# Reading a minibinder's interface with an Rrf2 regulator

We start with a helical minibinder of 89 residues, which lays its second, third and fourth helices against an Rrf2 family transcriptional regulator from a Myxococcales bacterium.

Here is the target: MKISSRCRYAALALFDIAFHNDGQPTQVKQIAKRQNIPGRFLEQIFQDLRRAELVDGKRGRNGGYFLHRPPSEITLLDVIHATEGLIELGQDPKQESQAMAGTTPLESGHILLMAWDEVGQQISDIYATISLADLVEKAEQAGLSRTTPGYMYFI

And here is the starting binder: GSKKLLKELMSGGYSKKELLQGLEETANVMTDEWLEENGIDDDDAAEYVGQSKAVRAMYKVFAKVLDSDSDEFSKDEVKELLKDVLKLL

In silico complex, binder last:
Amino acid sequence: MKISSRCRYAALALFDIAFHNDGQPTQVKQIAKRQNIPGRFLEQIFQDLRRAELVDGKRGRNGGYFLHRPPSEITLLDVIHATEGLIELGQDPKQESQAMAGTTPLESGHILLMAWDEVGQQISDIYATISLADLVEKAEQAGLSRTTPGYMYFI
Amino acid sequence: GSKKLLKELMSGGYSKKELLQGLEETANVMTDEWLEENGIDDDDAAEYVGQSKAVRAMYKVFAKVLDSDSDEFSKDEVKELLKDVLKLL
Repeated sequence: MKISSRCRYAALALFDIAFHNDGQPTQVKQIAKRQNIPGRFLEQIFQDLRRAELVDGKRGRNGGYFLHRPPSEITLLDVIHATEGLIELGQDPKQESQAMAGTTPLESGHILLMAWDEVGQQISDIYATISLADLVEKAEQAGLSRTTPGYMYFI
Repeated sequence: GSKKLLKELMSGGYSKKELLQGLEETANVMTDEWLEENGIDDDDAAEYVGQSKAVRAMYKVFAKVLDSDSDEFSKDEVKELLKDVLKLL
């Protein structure tokens, strides 16, 4: 399964807010500049993130987006759900739903669909174990420098 | 404006890189026009741009092309990608 650019940019944006401004209001254009994301595209991505309650907006010149909950409570699975929806490895969701809801005994096709669903659930479980707090910790261990207002830029 | 840019973009085929550049340019102009028409400050853009069906549709096309495995897009493919965006303008 390939992670979309939309999902990757969403994760980068959330990381940026968590790492550089401790989850506090951050301007979209500042995030776009730091992470090299097309600014107007990032604005569209924030619609998904706000709808998923991962961020909130503060209006005005000193406004921006901030994390709706602590970095330890936001996972990569949350980001995937916000931008992609559920992780599904089977066929058409309608077809899968009909197959799983049927009263017919299990057939070979149903066994395969069940196997794909199990793998999809395991993948989802893995993503659910990785939080923004974990990413911030990894960034600190790797020696990334935070950018703060009014201070000289460090590496 | 943006309608002219969109029609120009639909008149040819492109490499993936060329198409992404054209899509971004057109979408940026379209977004700027929409914000101006609605009196929305650029600093507040992320809160409001989701209300424009055309802008949303344009960035859906951008994302689809960005994630595509294709290196080239024919004129017919470009027209198919953008036909619904044109209808919203």

Every structure we discuss, and every effect on binding, comes from computation rather than experiment.

Helix 2 of the binder rests on the target's P38 and R40. Helix 3 offers acidic side chains to the target's K29, R40 and R59. Helix 4 covers the target's F41 and reaches its S4 and S5. We make each change on the best binder so far, which we call the reference.

## L35T

The predicted consequence of L35T is greatly weakened binding. The leucine, in helix 2, only grazes the target's R40, yet with threonine the binder has no reliable placement. So light a contact explains little; perhaps the shorter, beta-branched side chain unsettles the binder's own helix. We keep leucine.

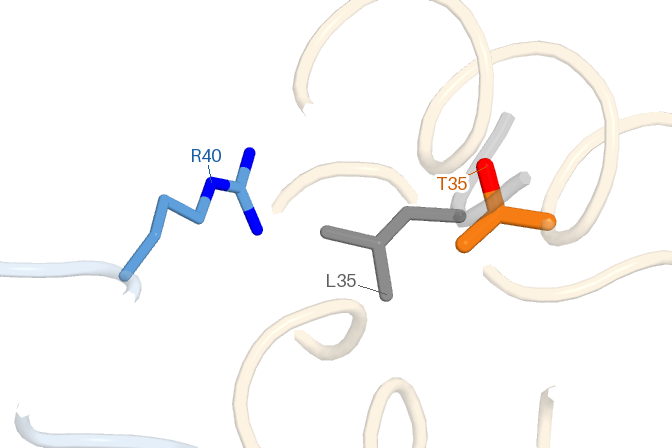
L35T beside the target's R40, with the old side chain in gray, the new one in orange and the target's residues in blue. The close-ups each come from a single predicted structure, whose polar contacts are dashed; the text goes by what most predictions agree on, which may be fewer bonds.

## E24R/Y59F

With E24R/Y59F on the binder, predicted affinity falls far below the reference. E24 in helix 2 lies against the target's P38, and Y59 in helix 4 against its R40, F41 and Q44. The variant cannot be positioned with confidence. Reversing a charge near a basic surface could be responsible, as could losing the hydroxyl, and we take neither change forward.

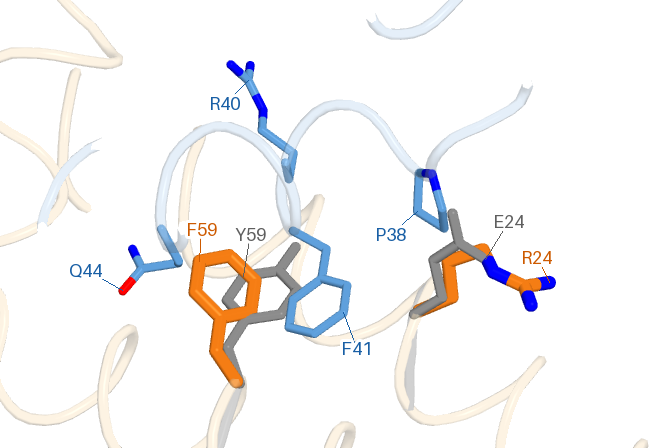
E24R/Y59F laid onto the earlier design's pose, with the target's P38, R40, F41 and Q44.

## F62Y

After F62Y, the modelled interface is plausibly more stable. Either ring at this helix 4 position sits against the target's F41, and the binder's D67 now also nestles against the target's S5. Tyrosine preserves the aromatic pairing, but its hydroxyl has no evident partner, so the gain may reflect a small adjustment in fit. This becomes our reference.

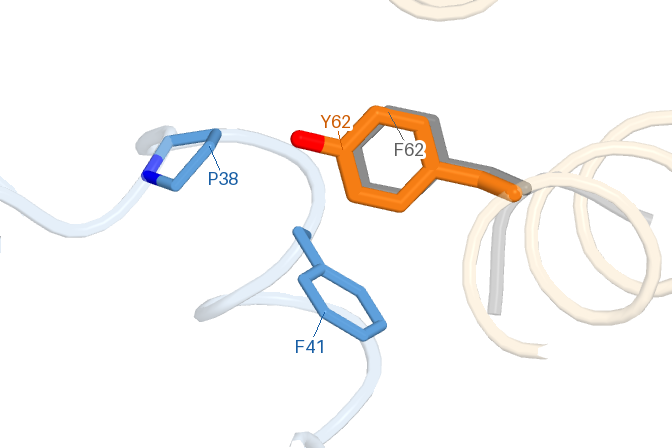
F62Y with the target's P38 and F41.

## Y59V/L66H

The computed consequence of Y59V/L66H is much weaker binding. In helix 4, valine removes the ring that spans the target's R40, F41 and Q44, while histidine puts a more polar group where leucine meets its S5 and Y9. No convincing bound arrangement emerges. Either change could cost hydrophobic contact, and we drop both.

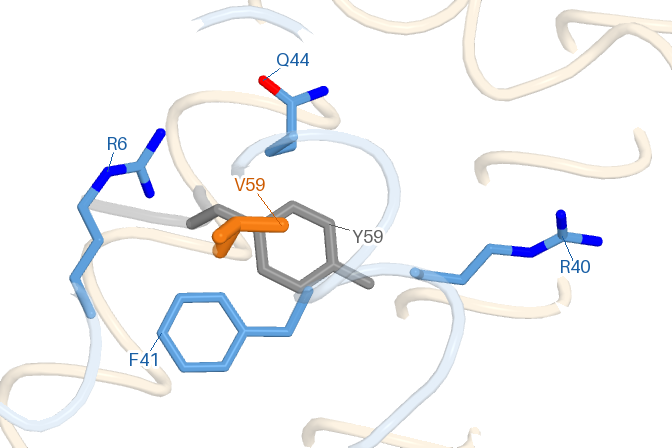
Y59V with the target's R6, R40, F41 and Q44.

## D44G

Put D44G on the binder, and predicted affinity decreases. This helix 3 aspartate hydrogen-bonds to the backbone of the target's G60, whereas glycine merely brushes its R59. The binder's D42 and D43 also lose their salt bridges to the target's K29, and the binder's E47 its backbone hydrogen bond with the target's Y65. Glycine may loosen this whole acidic stretch, so aspartate stays.

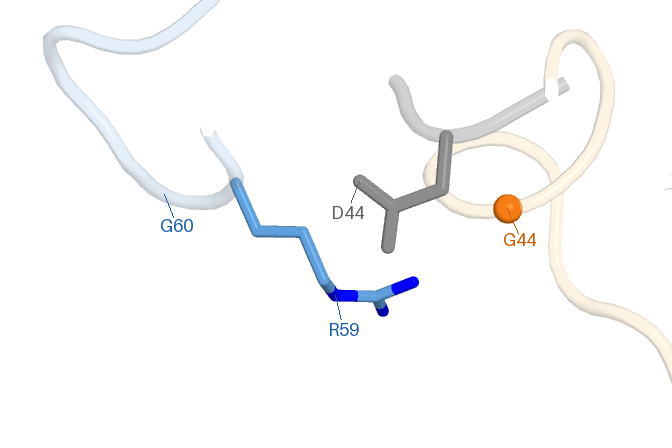
D44G with the target's R59 and G60.

## A46R

The modelled interface after A46R is plausibly far less stable. The helix 3 alanine tucks against the target's E43 and Y65, with a backbone hydrogen bond to its Q47. With arginine, the binder's placement becomes uncertain. You might expect the target's E43 to welcome a positive charge, but there is probably too little room. We keep alanine.

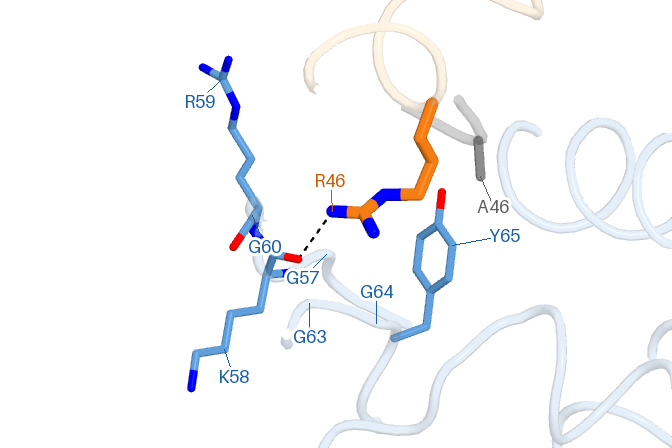
A46R with target residues including R59, G60 and Y65.

## L20A/A63F

For L20A/A63F, the predicted consequence is strengthened binding. Position 20, in helix 2, makes no lasting target contact before or after. In helix 4, A63 touches only the target's F41, while phenylalanine reaches its S5, R6, Y9 and I45.

Around it, the binder's A27 meets the target's F41, and the binder's R56 gains a hydrogen bond to the target's Q44 and a salt bridge to its D48, although the binder's Y59 leaves the target's R40. A ring filling spare space is the tempting explanation, but we cannot separate the changes. Both enter the reference.

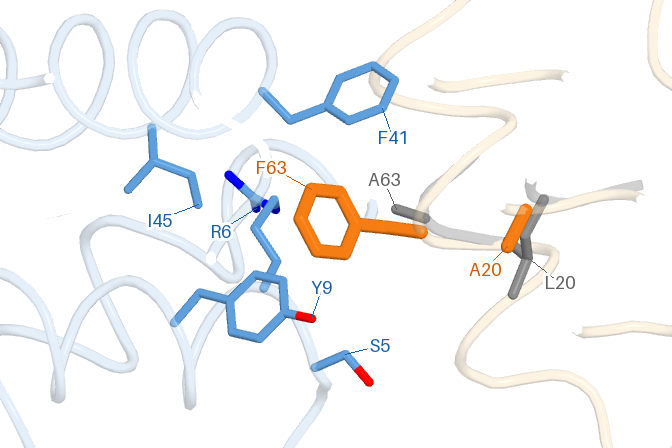
L20A/A63F with the target's S5, R6, Y9, F41 and I45.

## L35W

With L35W, computed affinity drops far below the reference. Where leucine skims the target's R40, tryptophan presses on its R40 and E43. Meanwhile the binder's D42, D44 and A46 lose their contacts with the target's R40, G60 and E43, respectively. The bulky ring seems to make its contacts at the expense of helix 3, and we leave it behind.

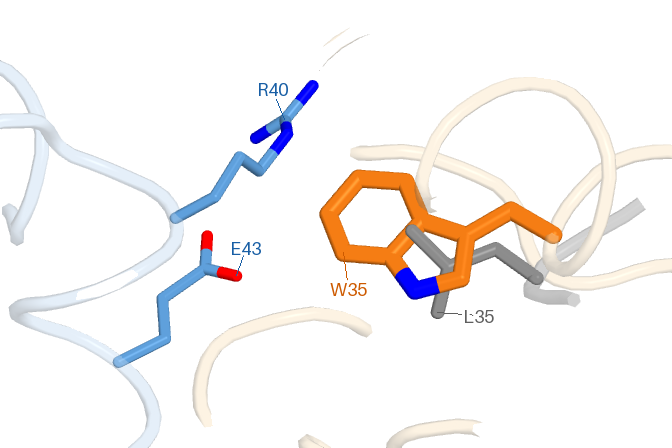
L35W with the target's R40 and E43.

## S11E/A45S

After S11E/A45S, the predicted interface is plausibly less stable. Position 11, in helix 1, has no persistent target contact either way. In helix 3, serine turns alanine's faint touch on the target's R40 and E43 into hydrogen bonds, while the binder's V49 comes off the target's E43. That may be a poor trade, though the added charge could also matter. Neither change stays.

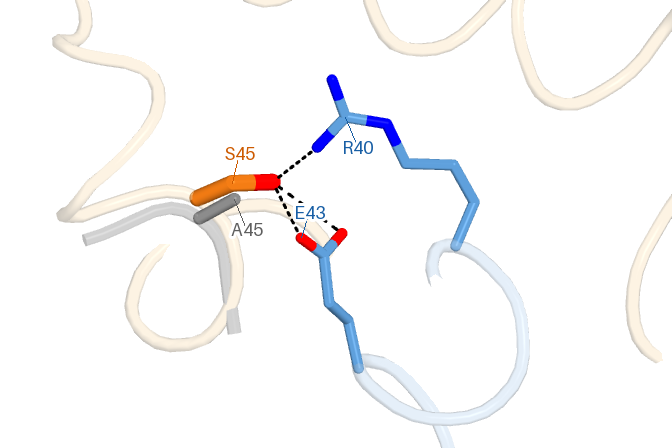
A45S with the target's R40 and E43.

## L88N

The expected consequence of L88N is roughly preserved binding. Neither residue at this helix 5 position engages the target steadily. The binder's D44 and M58 lose contact with the target's G60 and F41, respectively, apparently at little cost. The reference stands.

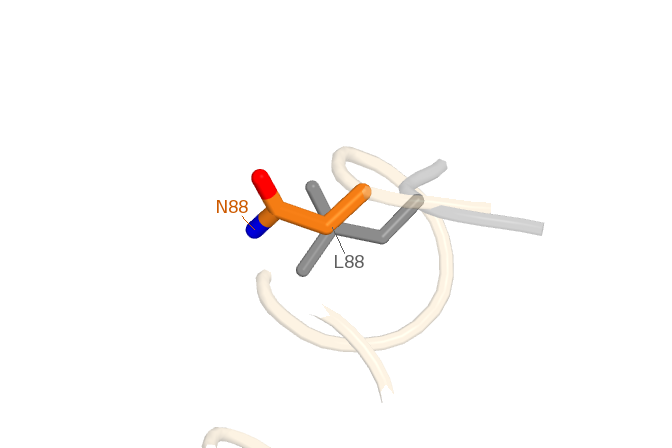
L88N, with no target residue close enough to be drawn.

## A45S

With A45S alone, predicted affinity decreases relative to the reference. Serine again hydrogen-bonds to the target's R40 and E43, which alanine hardly reaches. The contacts don't explain the loss; possibly the new bonds fail to repay the cost of taking polar groups out of water. We keep alanine.

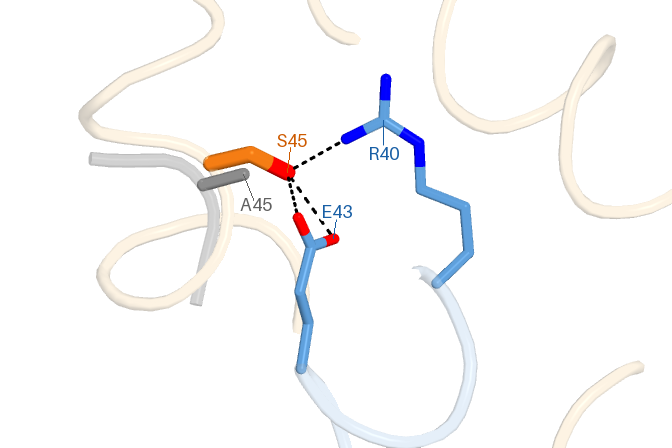
A45S beside the target's R40 and E43.

## V55L

The computed interface after V55L is plausibly more stable. Valine and leucine alike only graze the target's Q44 from helix 4, but the binder's neighbouring R56 gains a hydrogen bond to the backbone of that glutamine. The benefit may therefore be indirect, with leucine, a better helix former, helping to position the arginine. V55L joins the reference.

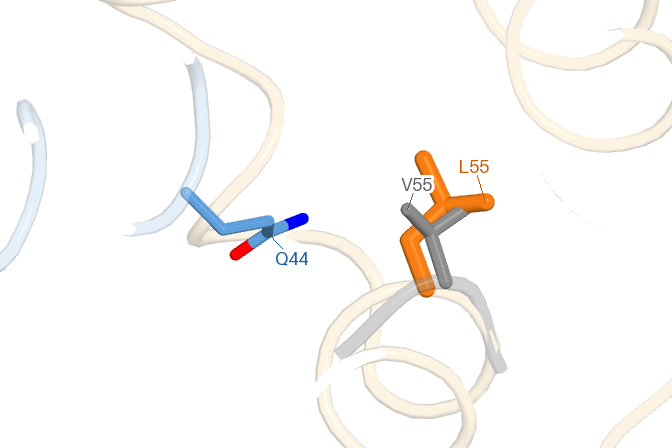
V55L with the target's Q44.

## A45L

A45L has the predicted consequence of sharply weakened binding. Alanine sits just within reach of the target's R40 and E43, and with leucine we get no trustworthy complex. A light contact, it seems, need not mean there is room to grow. The reference is unchanged.

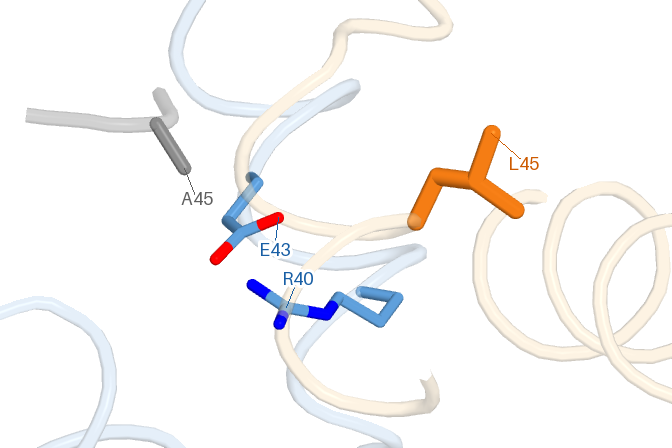
A45L laid onto the earlier design's pose, with the target's R40 and E43.

## E47A/Y59F

With E47A/Y59F on the binder, expected affinity is far lower. In helix 3, alanine gives up the salt bridge to the target's R59 and only skims its Q47, R50 and Y65. In helix 4, phenylalanine still lies against the target's R6, F41, Q44 and I45, but loses tyrosine's hydrogen bond to its D48. The binder's R56 also stops hydrogen-bonding to the target's Q44. These polar losses probably matter, though we cannot apportion them, and we keep neither change.

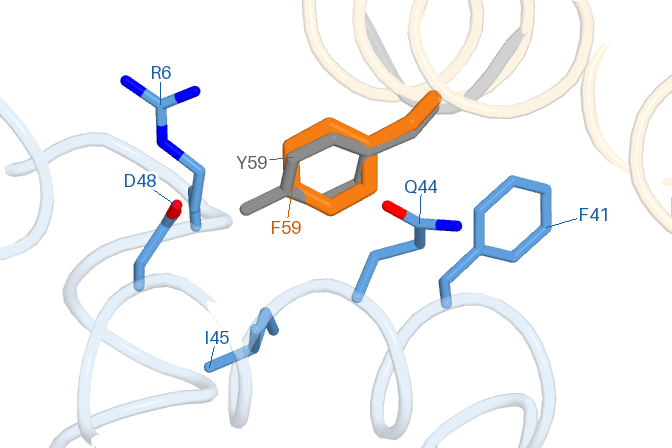
Y59F with the target's R6, F41, Q44, I45 and D48.

## A27W/T31Q

After A27W/T31Q, the modelled interface is plausibly much less stable. Both helix 2 positions gain contacts: tryptophan extends from the target's F41 to its R40 and Q44, and glutamine stays on the target's R40 while hydrogen-bonding to its E43. The binder's E24 reaches the target's F41 too. But the binder's M58 and Y59 come off that ring, and its V49 leaves the target's Q44. The larger residues may displace more useful packing, so we set them aside.

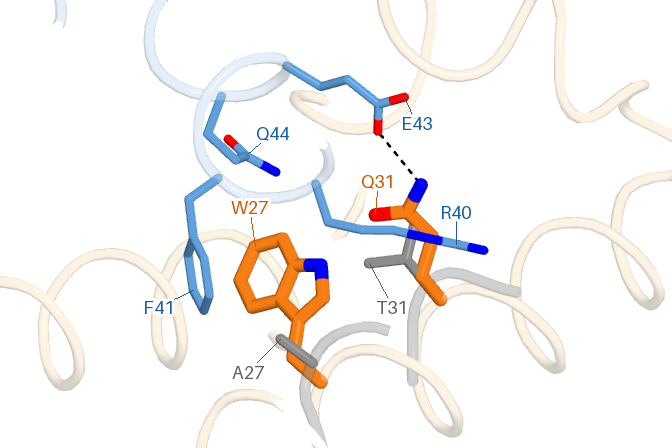
A27W/T31Q with the target's R40, F41, E43 and Q44.

## A45S in the presence of V55L

On a reference that now carries V55L, the predicted consequence of A45S is essentially preserved binding. Once more, serine replaces glancing contacts with hydrogen bonds to the target's R40 and E43, and once more they bring no gain. The contacts don't tell us why the earlier penalty is absent. Alanine remains.

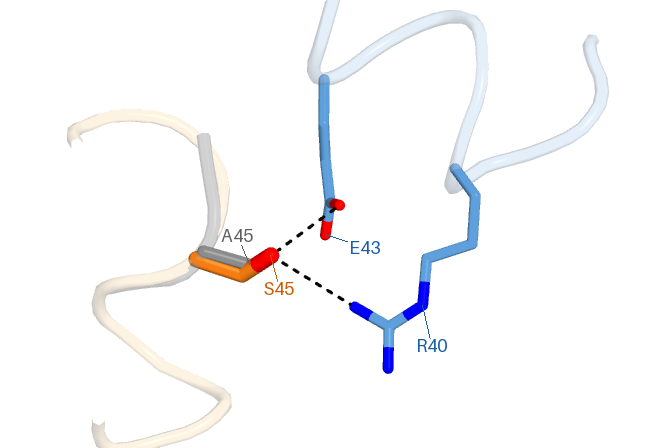
A45S near the target's R40 and E43.

## K60D

With K60D, computed affinity roughly matches the reference. The helix 4 lysine has no regular partner on the target, whereas aspartate forms a salt bridge with the target's R6. However, the binder's R56 loses a hydrogen bond to the target's Q44, and the effects may cancel. We keep lysine.

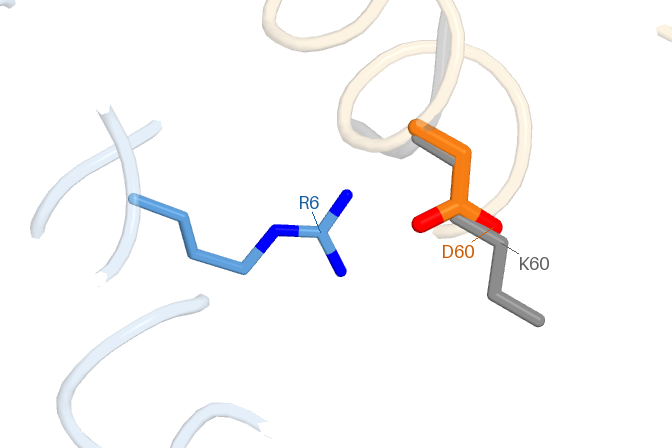
K60D with the target's R6.

## What this target wants

Our best design carries L20A/V55L/F62Y/A63F. It is predicted to bind far better than the start, with a confidently modelled interface.

Here is its sequence: GSKKLLKELMSGGYSKKELAQGLEETANVMTDEWLEENGIDDDDAAEYVGQSKALRAMYKVYFKVLDSDSDEFSKDEVKELLKDVLKLL

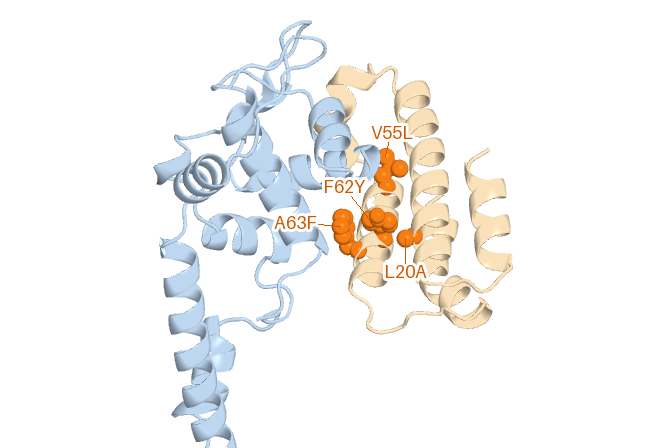
The whole final complex, with the target in pale blue, the binder in pale orange and the side chains that differ from the start as orange spheres.

The predictions favor an aromatic face on the binder's helix 4: Y59, Y62 and F63 around the target's F41, with F63, introduced alongside L20A, extending to the target's Y9 and I45. They favor leucine at binder position 55, next to an R56 that holds the target's Q44 and D48. Every variant replacing the binder's Y59 fares much worse, though each carries a second change.

They also favor keeping the binder's acidic residues: D32, D42, D43 and E47 facing the target's K29, R40 and R59, and aspartate over glycine at 44. Binder positions 45 and 46 do best as alanine, and 35 as leucine.

What they discourage is bulk at binder positions 45 and 46, tryptophan or threonine at 35, and enlarging 27 and 31 together. An extra hydrogen bond or salt bridge does not by itself improve predicted binding, so whenever you add a contact, check what its neighbours lose.